# Designing a minibinder against a DUF2478 domain-containing protein

The target is a DUF2478 domain-containing protein from Paracoccaceae, and the sequence used may represent one domain of it.

Target sequence: MQIRYICSDEERRTDAVLSAVAEGAEDLGLRLCGTVQPVDRPDAGHCDIVLALLPDFQRRSISLELPPGTVGCRLDAGALEQVVAEVQSRLEGAQALLVNKFGKQEAAGRALVPVIGEACARGLPVLVGVAPQWREAFLGFAGDAALPLPDDAGLALDWLRQSCLARI

Starting binder, 78 residues: MTIDELYEELEKVDDPDFREFVERVYGLYEATPESDKEDLKLFKFIFSLLYRLAKKGSKIPASRFEKIAKALEKRFGY

Predicted complex (target, then binder):
Amino acid sequence: MQIRYICSDEERRTDAVLSAVAEGAEDLGLRLCGTVQPVDRPDAGHCDIVLALLPDFQRRSISLELPPGTVGCRLDAGALEQVVAEVQSRLEGAQALLVNKFGKQEAAGRALVPVIGEACARGLPVLVGVAPQWREAFLGFAGDAALPLPDDAGLALDWLRQSCLARI
Amino acid sequence: MTIDELYEELEKVDDPDFREFVERVYGLYEATPESDKEDLKLFKFIFSLLYRLAKKGSKIPASRFEKIAKALEKRFGY
């Protein structure tokens, strides 16, 4: 069982580490499946949740358009379900699964949780970004199956590469 | 919770198709040698995942549960 997670105190640091791991894995020729959150997001103070789908880094917005002056983000559940379906459809040909964030939807058992289950059943290594406020829920979900990694892209990529090579 | 405790709770779910899925996975677990600690960790994880989904009342397409079962059967079946 190969589940690792990164839970930085700063949310953007976890996003940056996972994006760097995905880019490094592409440079090494690893076939990834899953999601990262791009680091080159729009202006600060505006909320738009964008995911990049691996392996081709195509972007999908999963937030609703809200009235000007609205504070915060509102999730587009339909767009998220489409992302989940796309990730699931790509899992068979993948060497590993990256999940950008275990958050509110995942704590409720929705979104990418069944895809994590399928990846584990297939014997794929899984790397999960965990939002700080959901760390306890994630550990309740994963139990003894998951181990932490440092919030260091080089160390995380090294783990990912070795885990992909240890398959078979 | 132990795998047997999780299984007992999952058998209480009022969904015959879900219970059949759980029983298929439990059969694979029962056939797994106790010396295969990594495989036993996987089964513990899968049963814990199923319990969480059932307890939360989450609406998940049946096809996603079936994909988990098929992957386990391919990996641990003959």

The site is mostly helical. It spans the target's Val113 to Arg122 and the preceding loop, with Met1, Ile3 and Phe141 on one flank and Glu81 to Gln88 on the other. The binder meets it with helices 3 and 4 and their connecting loop. All structures and binding effects here are computed, and none has been measured.

## The end of helix 3 and the face of helix 4

Lys56Arg leaves predicted binding about unchanged. Near the end of binder helix 3, lysine only grazes target Ala107 and Ala108. Arginine hydrogen-bonds to the Ala107 backbone and rests against Ala108, but brings no clear benefit, so the starting design stays.

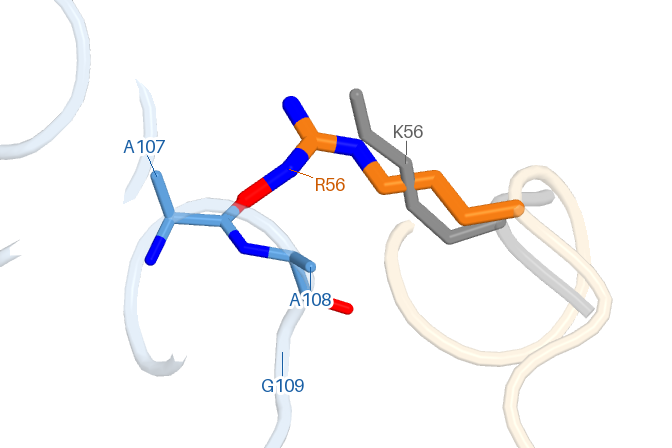
Lys56Arg beside target Ala107, Ala108 and Gly109, with the old side chain gray, the new one orange and target residues blue. Each close-up shows one of several predicted models, with close polar atoms joined by dashes; the text goes by what most predictions agree on, which may be fewer bonds.

Arg64Leu, in helix 4, also performs about as well as the start in silico and is not kept. Arginine forms a salt bridge with target Glu81, hydrogen-bonds to Gln88 and packs against Val84 and Pro114. Leucine retains only Pro114, suggesting that those polar contacts add little net benefit.

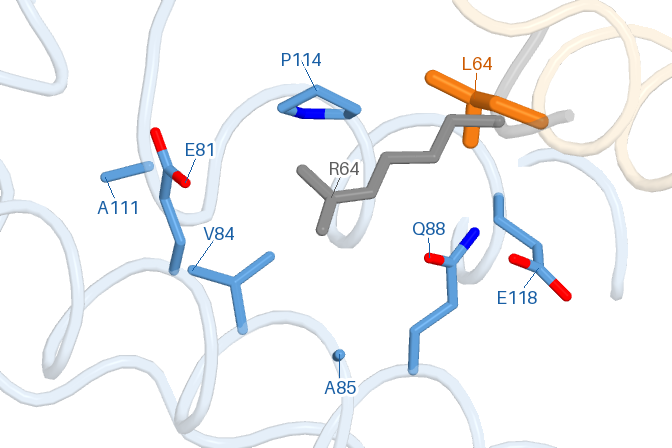
Arg64Leu with target Glu81, Val84, Gln88 and Pro114.

Leu72Met/Arg75Gln is a far poorer predicted binder. In the starting design, these helix 4 residues pack on target Ala121 and hydrogen-bond to the Cys120 backbone, respectively. The variant has no reliable docking position, and either edit or both could be responsible.

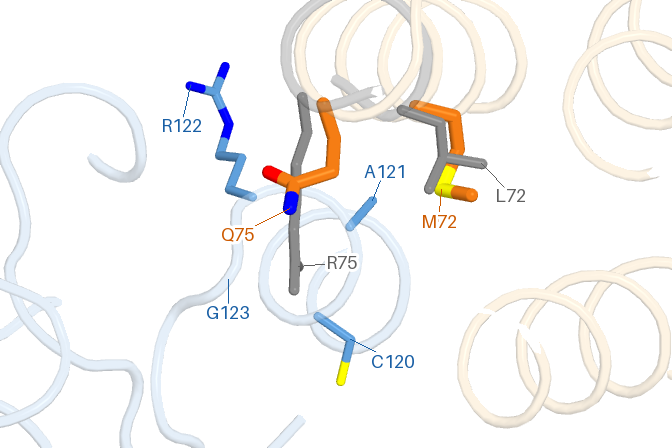
Leu72Met/Arg75Gln near target Cys120, Ala121 and Arg122.

Arg52Tyr/Lys67Arg outperforms the start in silico and becomes the best design so far. In helix 3, Arg52 lies against target Phe141. Tyrosine keeps that contact, adds packing on Ala107 and Gly109, and hydrogen-bonds to the Glu106 and Ala107 backbones, a plausible fit for a flat ring with a polar tip. In helix 4, Arg67 adds a salt bridge to target Glu118, though it sits near the like-charged Arg122. The two contributions cannot be separated.

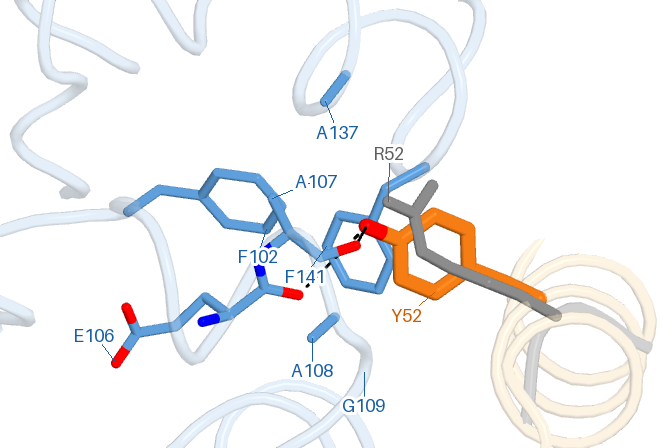
Arg52Tyr with target Glu106, Ala107, Gly109 and Phe141.

## Helix 3 and the scaffold

Leu53Arg is expected to reduce affinity relative to the best design so far. Leucine packs on target Gly109 and Val113, whereas arginine merely brushes Gly109. A long, charged side chain seems poorly suited to this small nonpolar patch.

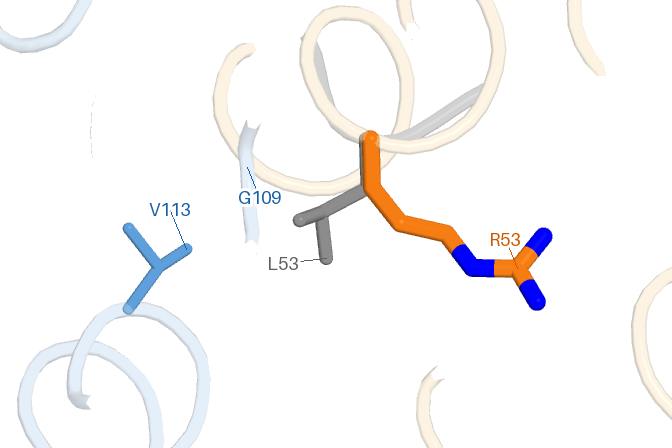
Leu53Arg beside target Gly109 and Val113.

Ile3Ala, in the binder's helix 1, gives a better predicted binder and is carried forward. Neither side chain makes steady contact with the target, so interface contacts do not explain the gain.

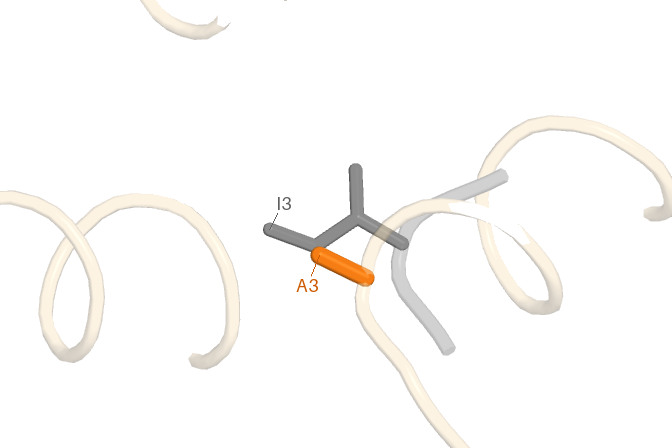
Ile3Ala in the binder, with no target residue close enough to be drawn.

With Leu42Trp, the design underperforms by a wide margin in silico. Leu42, in helix 3, fits against target Met1 and Cys120, while the tryptophan variant yields no trustworthy complex. The large indole ring probably needs more room than this spot offers.

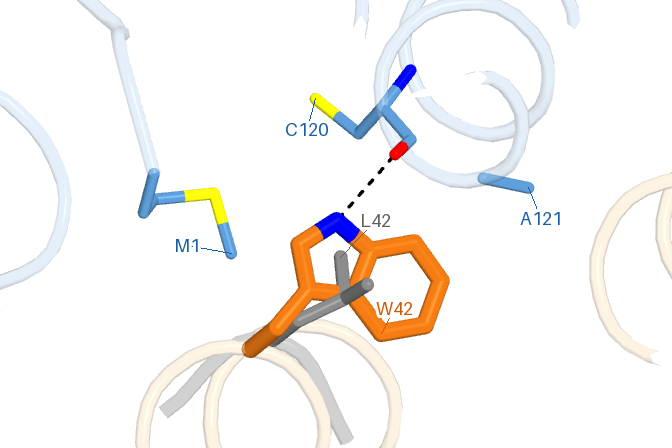
Leu42Trp near target Met1, Cys120 and Ala121.

Lys56Asn makes no appreciable difference to predicted affinity and is set aside. Lysine now packs on target Ala108 and Gly109; the shorter asparagine only skims Ala107, and some neighboring contacts also disappear. Together with the arginine result, this suggests a tolerant position.

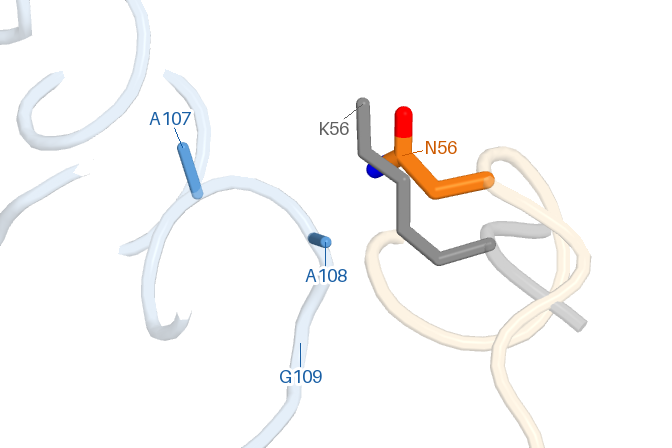
Lys56Asn beside target Ala107, Ala108 and Gly109.

## The nonpolar center and its surroundings

Phe45Leu is a poorer predicted binder than the best design so far. From helix 3, the phenylalanine ring reaches a pocket formed by target Met1, Ile3, Cys120, Phe141, Ala142 and Ala145. Leucine retains Met1, Cys120 and Ala142 but loses the rest. It is still hydrophobic, yet apparently too small to fill the pocket.

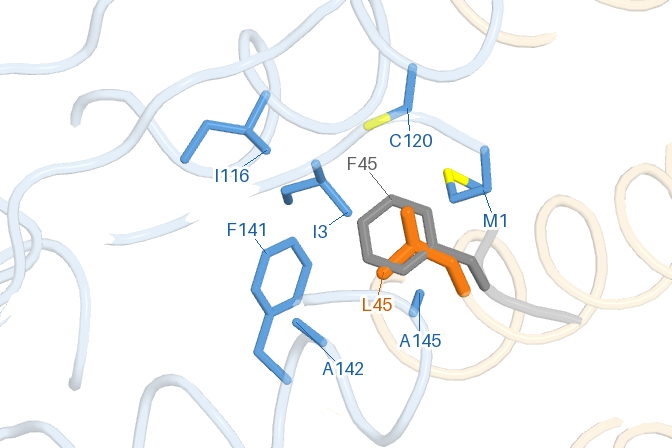
Phe45Leu among target Met1, Ile3, Cys120, Phe141, Ala142 and Ala145.

Ser48Leu/Ile68Asp is expected to reduce affinity sharply. Before the edits, Ser48 in helix 3 hardly reaches target Phe141, and Ile68 in helix 4 lies on Gly117 and Glu118. Afterward, no dependable binding arrangement emerges. Burying an aspartate beside a glutamate could be costly, although added bulk at position 48 may also contribute.

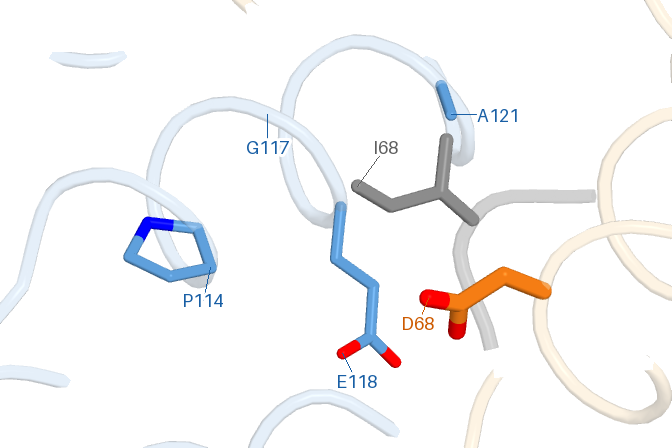
Ile68Asp, laid onto the earlier design's pose, near target Pro114, Gly117, Glu118 and Ala121.

Phe45Ile greatly underperforms the best design so far in silico. Of the target pocket that phenylalanine occupies, isoleucine touches only Ala145. Both aliphatic replacements lack the ring's reach, and branching close to the backbone may make isoleucine an even worse fit than leucine.

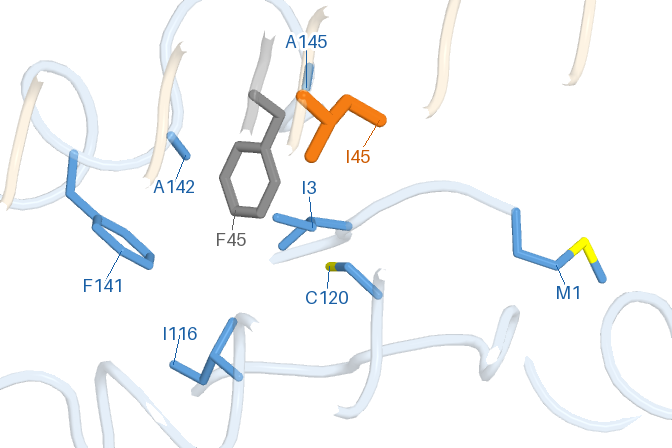
Phe45Ile among target Met1, Ile3, Cys120, Phe141 and Ala145.

Ile68Gln likewise makes a much poorer predicted binder. Glutamine still lies on target Gly117 and Glu118, but binder Ile46 loses Gly117, Leu53 loses Val113, and Ser58 loses its hydrogen bond to the Gly109 backbone. A polar amide here may unsettle the wider packing. The result also fits the earlier aspartate variant, though aspartate is never tested alone.

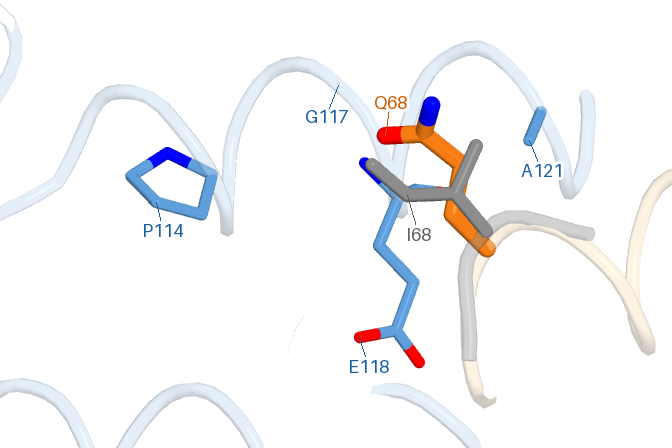
Ile68Gln with target Pro114, Gly117, Glu118 and Ala121.

Leu53Ile is expected to enhance affinity and joins the best design so far. Both side chains pack on target Gly109 and Val113, so the contact changes lie elsewhere. Binder Ser48 gains a hydrogen bond to the Phe141 backbone, Ser58 packs on Arg110, and Ile68 reaches Pro114, while Tyr52 and Ser58 lose hydrogen bonds to the Glu106 and Gly109 backbones. Isoleucine may seat the binder more favorably while preserving the nonpolar character that arginine lacks.

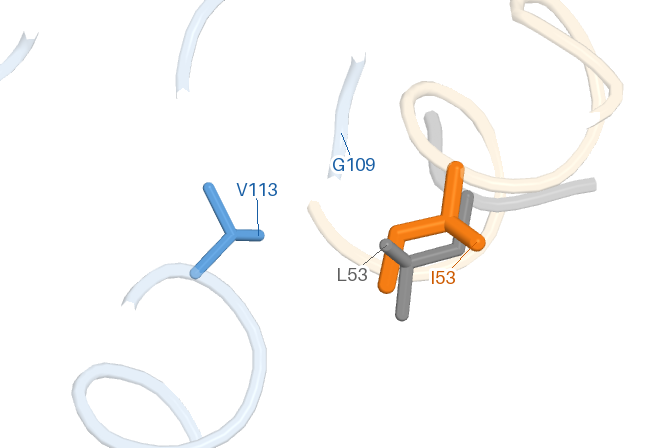
Leu53Ile beside target Gly109 and Val113.

## The connecting loop and the helices around it

Ile60Val/Arg75Ala underperforms in silico. In the binder's loop, Ile60 touches target Arg110 and Pro114, but the shorter valine keeps only Pro114. Arg75 hydrogen-bonds to the target's Cys120 and Ala121 backbones and packs on Arg122, whereas alanine scarcely meets Ala121. Both edits remove contacts, so neither can be singled out.

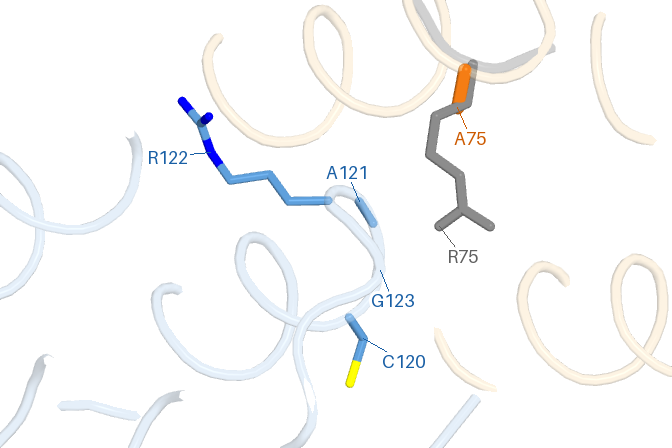
Arg75Ala near target Cys120, Ala121 and Arg122.

For Leu49Ser, the expectation is reduced affinity. Leucine in helix 3 bridges target Val113 and Phe141; serine keeps only Phe141, and binder Ile53 and Ile68 lose packing too. A small polar side chain probably leaves this hydrophobic surface underfilled.

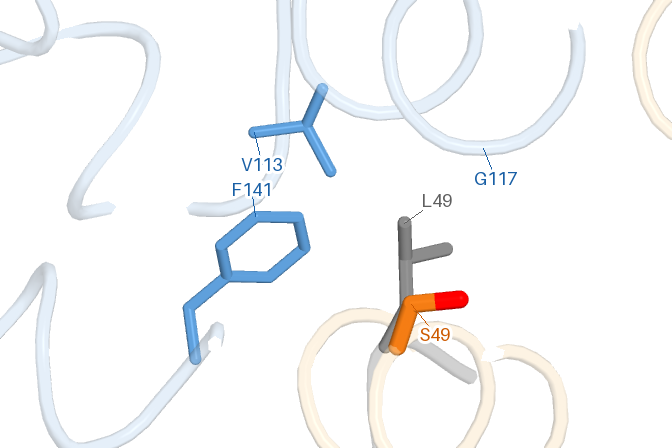
Leu49Ser with target Val113, Gly117 and Phe141.

Arg67Gly produces a better predicted binder and is kept. Arginine contacts target Gln88 and forms a salt bridge with Glu118, but also lies close to the positive Arg122. Glycine makes almost no contact. Meanwhile, binder Leu42 regains Ala121, Ser58 hydrogen-bonds to Arg110, and the Ser63 backbone hydrogen-bonds to Gln88, though some other contacts are lost. Relief of charge repulsion or crowding may outweigh both the lost salt bridge and glycine's usual cost in a helix.

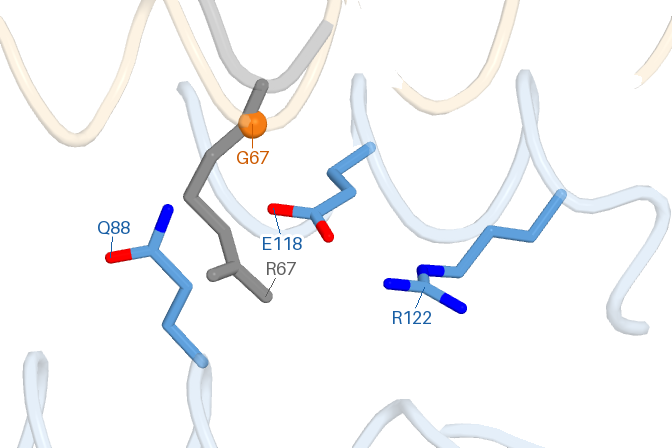
Arg67Gly with target Gln88, Glu118 and Arg122.

## What the predictions favor at this site

The best design overall carries Ile3Ala/Arg52Tyr/Leu53Ile/Lys67Gly relative to the start. It is a far better predicted binder, with a confidently modelled interface.

Final sequence: MTADELYEELEKVDDPDFREFVERVYGLYEATPESDKEDLKLFKFIFSLLYYIAKKGSKIPASRFEGIAKALEKRFGY

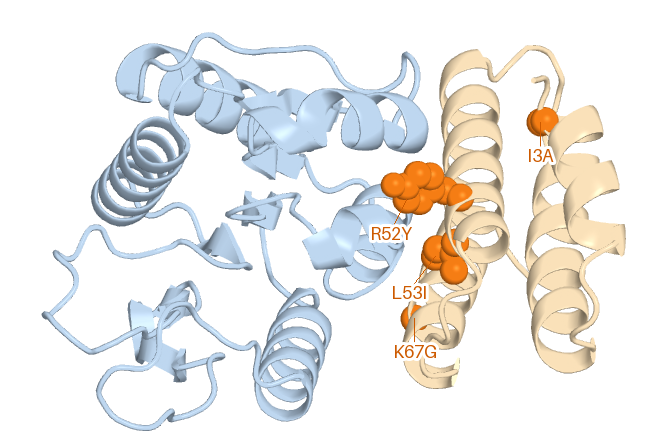
The whole final complex, with the target pale blue, the binder pale orange and side chains that differ from the start as orange spheres.

The predictions favor a closely fitted nonpolar center. On the binder, that means an aromatic Phe45 in the pocket by target Cys120 and Phe141, a moderately sized Leu42 beside it, Leu49 and Ile53 over target Val113, and a hydrophobic Ile68 against target Gly117 and Glu118.

Around that center, the favored design has Tyr52 and Arg75 hydrogen-bonding to the target's backbone, with Ile60 and Leu72 supplying packing, although these positions are tested only in paired edits. Glycine is preferred to arginine at binder position 67, and alanine to isoleucine at position 3, away from the interface. Positions 56 and 64 tolerate the replacements tried.

The changes to avoid, by these predictions, are tryptophan at 42, smaller aliphatic side chains at 45, and polar or charged ones at 49, 53 and 68. An extra hydrogen bond or salt bridge at the rim does not by itself promise higher predicted affinity.